Designing a minibinder against serine acetyltransferase

This site on serine acetyltransferase from Alphaproteobacteria posed a problem of mixed chemistry. Its helices displayed leucines and phenylalanines alongside charged arginines, so a binder had to cover nonpolar surface without stranding charges away from water. No lab measurement was made: the structures and every effect came from a prediction model.

Target sequence: MTSTAPPAALAGTPASRLRQDFEAWARASGRRADFRLALRLAFLEPGFQLALSLRLQEALGRVPLVGRALRRLLWYATTIGTGCHIATGASFGGGLYMPHPTGIVIGSGARVGSHASIFQQVTLGRRDPDVAGEPTVGDHCRLGAGAKILGAIRLGDHVSVGANAVVLADVPAGHTAVGIPARILAPT

Starting binder, 63 residues: SDEPHELTDEEFEELKRKLLSPDVTDEEIEDAAAAAVRALAAGDPKALIILPLTPIAAMLKPN

Structure prediction before any mutation:
């Protein structure tokens, strides 16, 4: 199954998405979004450093040839340094929160909305390596540690995925997916 | 285009002024980042000042 429509454009600008990332991390830490916090996150918080790298890769990719070459180098350094394999083709809305940046794998066709929380060892990938199709995830989703979200499926806004769930079907907005294979639970 | 391009002294000072201004726009931040990438590719050490200012400006800009 393949889409002939182009992916939906991300909301905002790369700078505005980074600002939303910073604000999400400020809220999670209970701190003011000021210069001191910006330095603390940039130098001492690996999860923010991963988000910052993704935003820098996006910005570098906008400069053809030399920017794209530098993006490849940054991608490689980030992949080796964190143990997260996040393809440059994947897209993320602002407010990205990855507090435990290890073992995350996200394929090039994955599309993630704004204010996503993505925990360690989450996979957004193909169901079958030989068949194209990767997930689209809405806004304000929480992807629990170890979740495997596979195939050309859609998770609506405000979806929660339980730890280690294997999600192979669409999840309507506000619903929760848990288990292997995942069971879809209506909102409470 | 993406060709390496050293910043003139005038361009460098203007980018610094914009990035340190509370009124800097998102577009100005992104344009500065692109200019700094092209300068970095040209081996221009001024890029090493502009590049880190761009994410700082983005994070701290009021809107």
């Amino acid at each position: 199954m393949t889409s002939t429509a182009p992916p939906a454009a991300l909301a905002g600008t790369p700078a505005s998405r980074l600002r939303q990332d910073f604000e999400a991390w400020a809220r999670a830490s209970g701190r003011r979004a000021d210069f001191r916090l910006a330095l603390r996150l940039a130098f001492l918080e690996p999860g923010f450093q991963l988000a910052l790298s993704l935003r820098l890769q996006e910005a570098l990719g906008r400069v053809p040839l030399v920017g794209r070459a530098l993006r490849r180098l940054l991608w490689y350094a980030t992949t080796i340094g964190t143990g997260c394999h996040i393809a440059t083709g994947a897209s993320f809305g602002g407010g990205l929160y990855m507090p435990h940046p290890t073992g995350i794998v996200i394929g090039s066709g994955a599309r993630v909305g704004s204010h996503a929380s993505i925990f360690q060892q989450v996979t957004l990938g193909r169901r079958d390596p030989d068949v194209a199709g990767e997930p689209t995830v809405g806004d304000h989703c929480r992807l629990g540690a170890g979740a495997k979200i596979l195939g050309a499926i859609r998770l609506g806004d405000h979806v929660s995925v339980g730890a280690n769930a294997v999600v192979l079907a669409d999840v309507p907005a506000g619903h929760t997916a848990v288990g292997i294979p995942a069971r879809i639970l209506a909102p409470t | 285009s993406d060709e390496p391009h050293e910043l003139t002294d005038e361009e460098f000072e203007e980018l610094k002024r914009k990035l340190l201004s509370p009124d800097v726009t998102d577009e100005e931040i992104e344009d500065a980042a692109a200019a700094a990438v092209r300068a970095l590719a040209a081996g221009d050490p001024k890029a090493l000042i502009i590049l880190p200012l761009t994410p700082i400006a983005a994070m701290l800009k009021p809107n």

Each design was made from the running best, initially the starting binder. Substitutions always refer to the binder.

Design 1. With D26I and I29V, predicted binding was far weaker. In binder helix 2, Asp26 had formed a salt bridge with target Arg19 and a hydrogen bond to target Thr13, while Ile29 lay against target Ala15. The variant could not be placed reliably. Losing the carboxylate was a plausible cause, although shortening Ile29 may also have contributed.

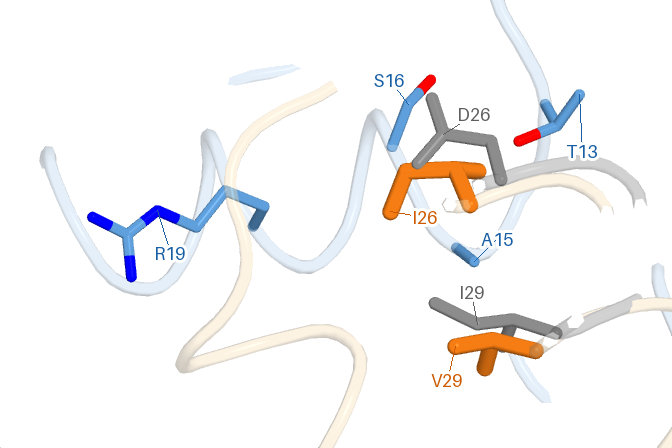
D26I and I29V, with old side chains in gray, new ones in orange, and target Thr13, Ala15, Ser16 and Arg19 in blue. In every panel, a dashed line is a polar contact in that particular model; the description keeps to bonds found in a majority of the models.

Design 2. P4Y and A41M together were expected to reduce affinity greatly. Binder Pro4, in the N-terminal loop, and Ala41, in helix 2, had both rested on target Val66. Larger side chains may have crowded that spot, but no dependable complex emerged to show which was responsible.

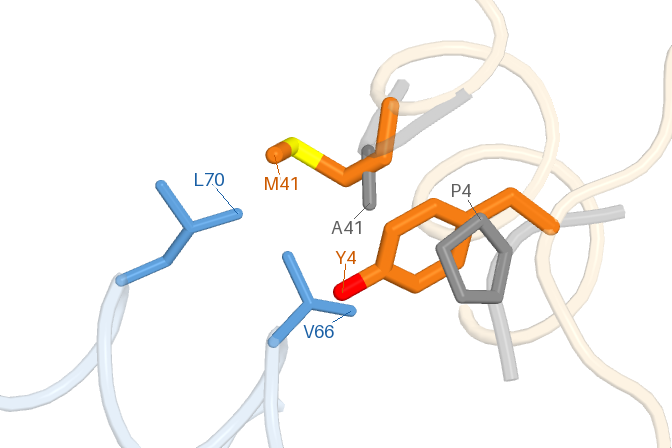
P4Y and A41M with target Val66 and Leu70.

Design 3. The predicted effect of N63W was negative. The binder's terminal Asn63 had only grazed target Arg19, and tryptophan found no lasting partner. So small a change in contacts did not explain the loss.

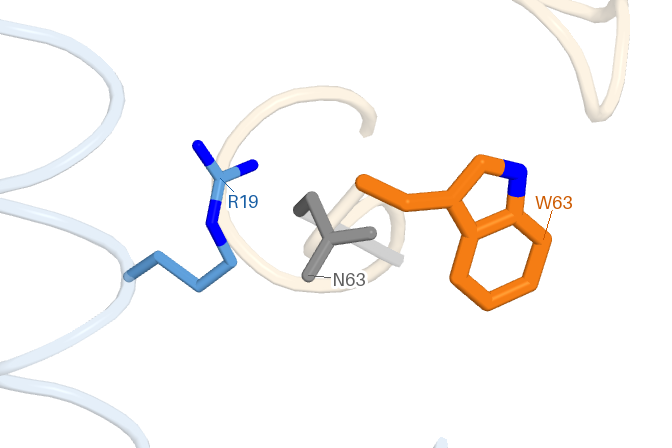
N63W with target Arg19.

Design 4. The pair D26V and E30R was predicted to be very damaging. Binder Asp26 and Glu30 had formed salt bridges with target Arg19 and Arg62, respectively, and Glu30 had also hydrogen-bonded to target Thr13 and the Ala15 backbone. The variant had no trustworthy placement. Removing one negative charge and reversing the other probably spoiled the match with these arginines.

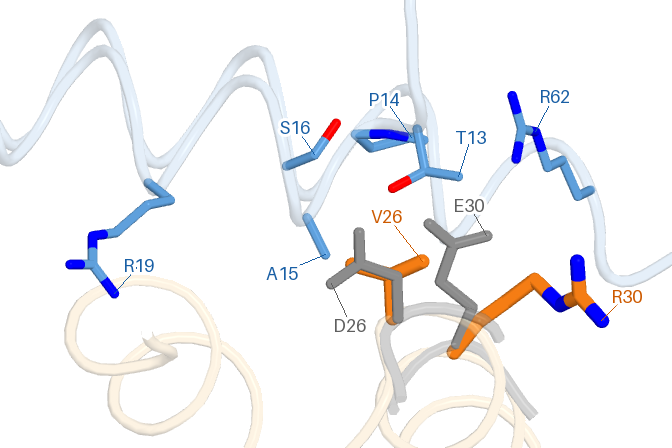
D26V and E30R with target Thr13, Ala15, Arg19 and Arg62.

Design 5. L60F made predicted binding much weaker. Leu60, in binder helix 3, had nestled against target Phe22, Asp34 and Phe35. With phenylalanine, the binding mode became uncertain. Both side chains are hydrophobic, so the likely difficulty was fitting a rigid, wider ring into the space.

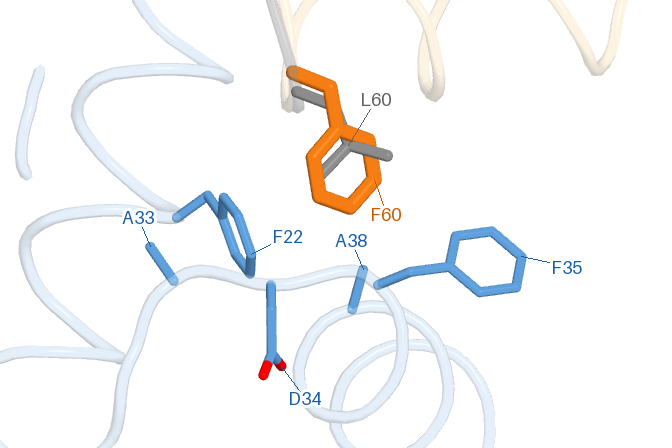
L60F with target Phe22, Asp34 and Phe35.

Design 6. A41V had a strongly negative predicted effect. Binder Ala41 had sat against target Val66, and the valine variant could not be positioned with confidence. This suggested little room for a larger side chain, although valine's lower preference for helices may have added to the cost.

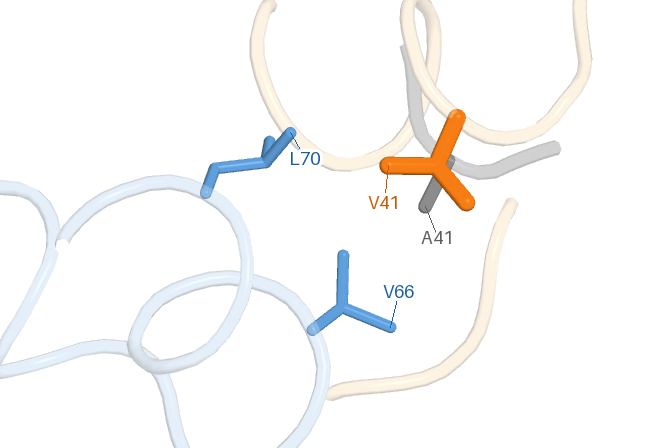
A41V with target Val66 and Leu70.

Design 7. M59Y was expected to reduce affinity sharply. Met59, in binder helix 3, had reached among target Leu18, Phe22, Ala38 and Phe48. Flexible methionine can follow the shape of such a nonpolar pocket, whereas tyrosine brings a stiff ring and a hydroxyl that is costly to bury. That mismatch may explain why no convincing complex was obtained.

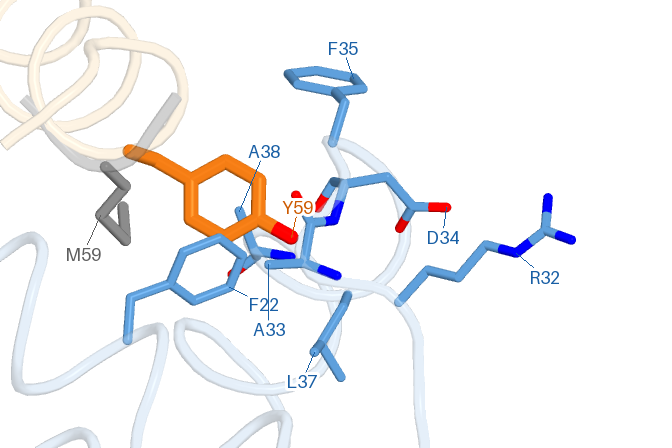
M59Y laid onto the earlier design's pose, with target Phe22, Asp34, Phe35 and Ala38.

Design 8. Combining E30R with N63Q left predicted binding far weaker. Binder Glu30 had paired with target Arg62, while Asn63 had scarcely reached target Arg19. No reliable new contacts could be read. Charge repulsion was the likelier cause, in keeping with design 4, but E30R was never tested alone.

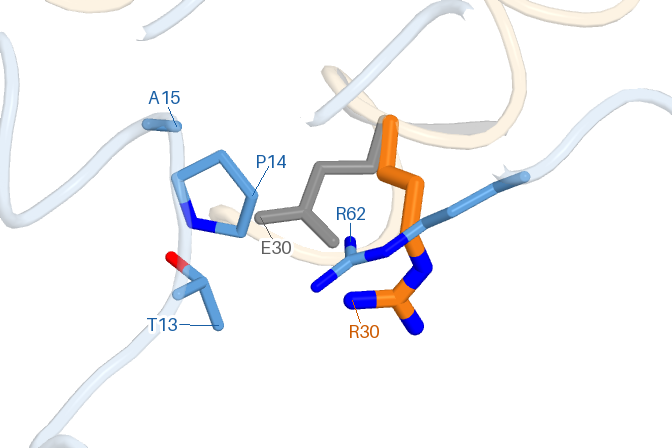
E30R with target Thr13, Pro14, Ala15 and Arg62.

Design 9. A58Y was predicted to be highly damaging. Ala58, in binder helix 3, had lain against target Ala15, with its backbone hydrogen-bonded to target Arg19. The variant lacked a well-defined position on the target. Such a close approach probably left no space for an aromatic ring.

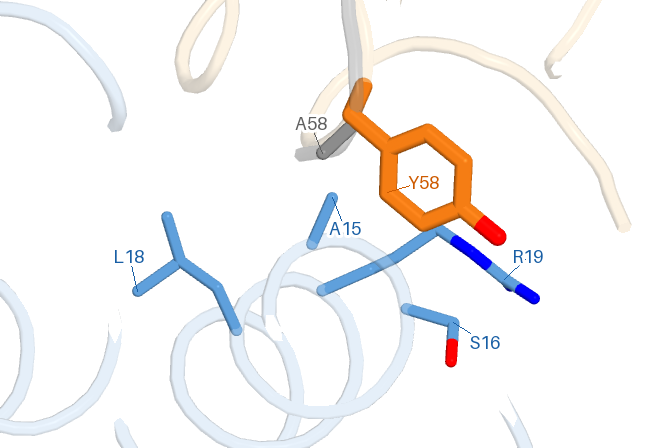
A58Y with target Ala15, Ser16, Leu18 and Arg19.

Design 10. D44S was expected to enhance affinity, and this design became the running best. Neither aspartate nor serine at this binder loop position made a persistent target contact, and elsewhere binder Asp26 lost its hydrogen bond to target Thr13. The contacts did not account for the gain; an effect on the loop's shape or charge was possible.

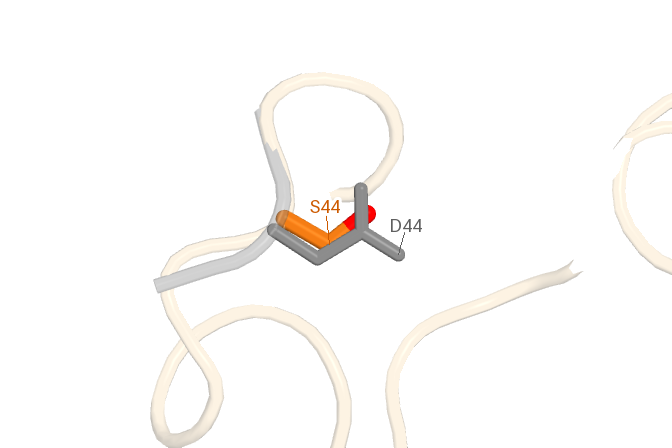
D44S, with no target residue near enough to be drawn.

Design 11. P55I was predicted to be advantageous and was carried forward with D44S. In binder helix 3, Pro55 had only brushed target Leu18 and Leu52, whereas isoleucine settled against Leu52. Better nonpolar coverage was a reasonable explanation, and replacing proline may also have adjusted the helix. Elsewhere, binder Pro4 and Val37 gained contact with target Val63 and Ala59, respectively, and binder Glu30 hydrogen-bonded to target Thr13. Packing was lost between binder Asp2, Ile29 and Glu30 and their respective target partners Pro64, Ala15 and Pro14.

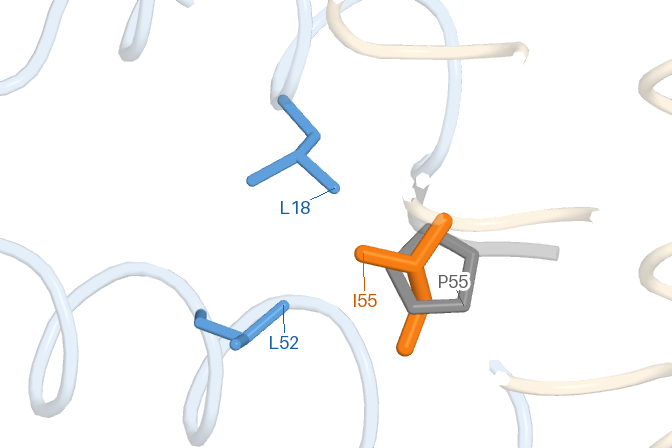
P55I with target Leu18 and Leu52.

Design 12. With A58L, predicted binding was much weaker than for the running best. Binder Ala58 had still been touching target Ala15, and the leucine variant yielded no credible arrangement. Since both an aliphatic and an aromatic replacement had fared badly, size was probably the constraint.

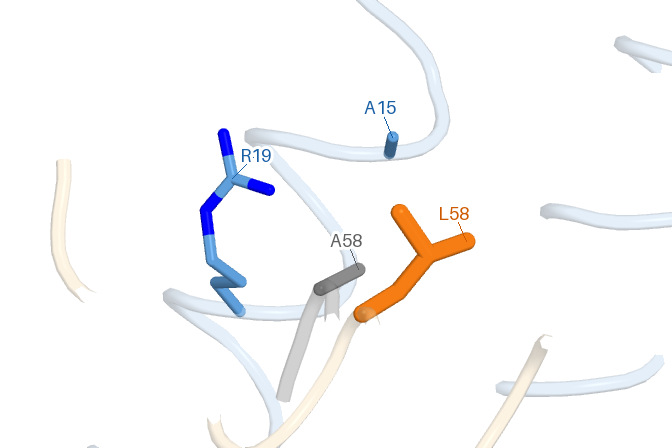
A58L with target Ala15 and Arg19.

Design 13. The predicted effect of S1F with A41S was negative. Binder Ser1 had lacked a stable partner, while Phe1 reached target Pro64 and Arg68. Binder Ser41 kept alanine's contact with target Val66, but binder Val37 lost touch with target Val63. A hydroxyl beside nonpolar Val66 may have been unfavorable, though the two substitutions were not separated. Added contacts alone did not ensure a better prediction.

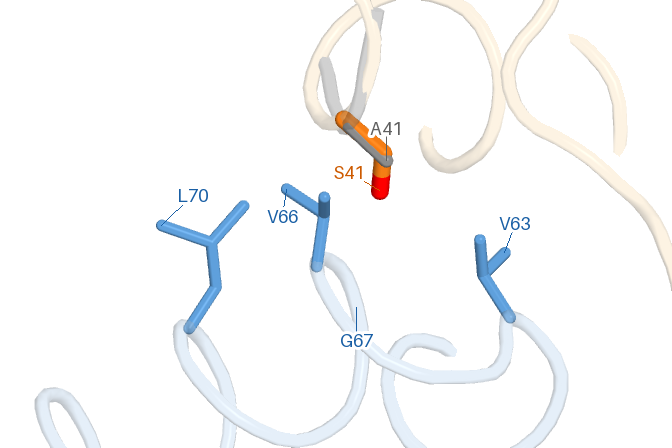
A41S with target Val63, Val66, Gly67 and Leu70.

Design 14. K61W was expected to reduce affinity by a large margin. Lys61, in the binder's C-terminal loop, had hydrogen-bonded through its backbone to target Arg19. The variant's placement was too uncertain to interpret. Because that bond did not involve the lysine side chain, tryptophan's bulk may have been the trouble, disturbing the loop or obstructing the arginine.

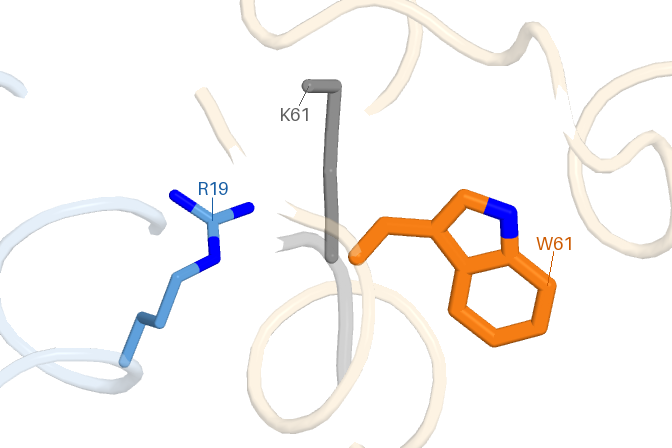
K61W with target Arg19.

Design 15. With A33F and K61G, predicted binding was stronger, and both joined D44S and P55I in the running best. In binder helix 2, Ala33 had made no consistent contact, but Phe33 covered target Leu56, Ala59 and Leu60. Binder Gly61 only skimmed target Arg19, without the earlier backbone hydrogen bond. Binder Ile55 gained target Leu56, binder Pro4 moved from target Val63 to Val66, and binder Val37 lost target Ala59 and Val63. Burial of the hydrophobic patch was an attractive explanation, but removing a positive charge near Arg19 could also have helped, so neither substitution could be credited alone.

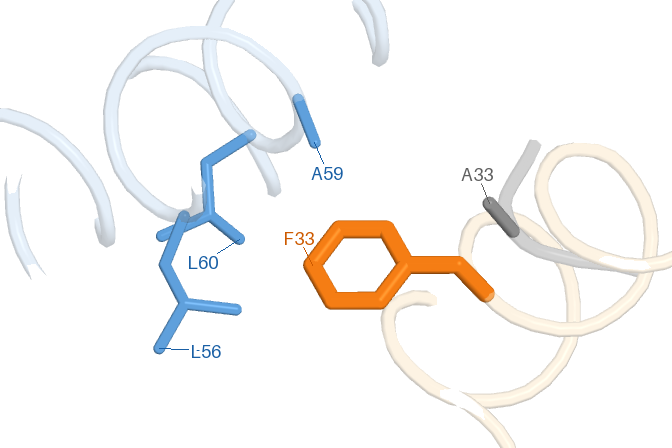
A33F with target Leu56, Ala59 and Leu60.

Design 16. L60M was predicted to be tolerated, with essentially no change, and the running best kept leucine. Binder Met60 met target Phe22, Asp34 and Phe35 just as leucine had. A flexible chain of similar volume apparently fitted where the phenylalanine of design 5 had not.

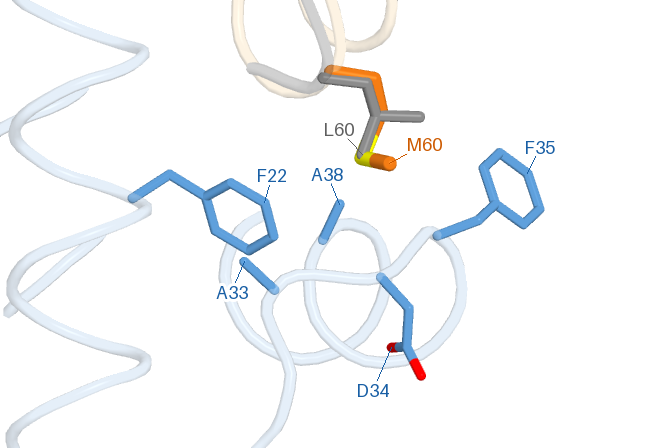
L60M with target Phe22, Asp34 and Phe35.

Design 17. L40K weakened predicted binding and was not retained. Leu40, in binder helix 2, had made glancing contact with target Leu70, and lysine held no regular contact. A charge may have been unwelcome at this nonpolar edge, or leucine may have supported the binder's own fold; the contacts alone did not settle it.

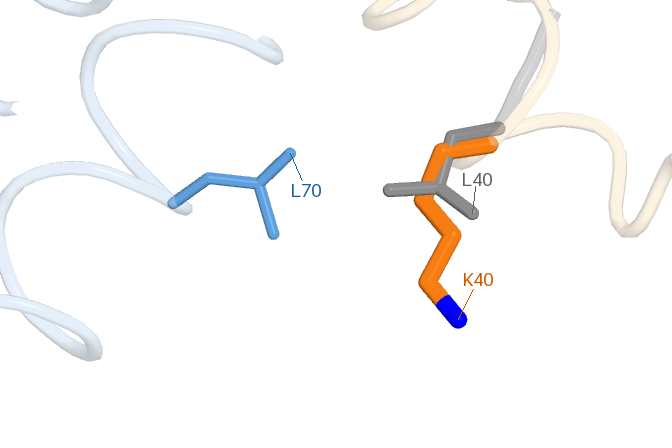
L40K with target Leu70.

The best design overall was design 15, carrying A33F, D44S, P55I and K61G. Its predicted binding was far stronger than that of the starting binder, and its interface was modelled with confidence.

Final sequence: SDEPHELTDEEFEELKRKLLSPDVTDEEIEDAFAAAVRALAAGSPKALIILPLTIIAAMLGPN

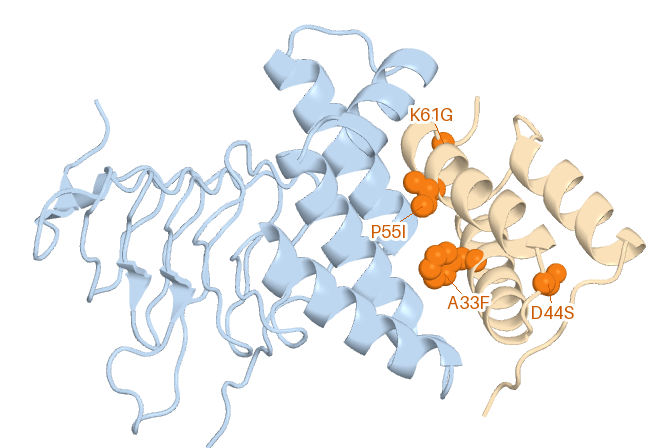
The whole final complex, with the target in pale blue, the binder in pale orange and the side chains that differ from the start as orange spheres.

The predictions favored a binder with closely fitted hydrophobic side chains and acidic partners for the target's arginines. On binder helix 3, that meant flexible Met59 in the pocket of target Leu18, Phe22, Ala38 and Phe48, leucine or methionine at position 60, Ile56 against target Phe35, and Ile55 against target Leu56. On binder helix 2, Phe33 and Val37 covered the patch around target Leu60, while Asp26 and Glu30 formed salt bridges with target Arg19 and Arg62. Alanine was preferred at binder positions 41 and 58, where the chains came close. Serine was favored at binder position 44 for reasons the contacts did not reveal, and Gly61 was supported only in company with Phe33.

The predictions argued against enlarging those alanines, putting aromatic rings at binder positions 59 and 60, replacing the acidic pair, adding tryptophan to the C-terminal loop, or placing lysine at position 40. Extra nonpolar bulk appeared most useful where a binder helix faced hydrophobic target surface that it had not yet covered.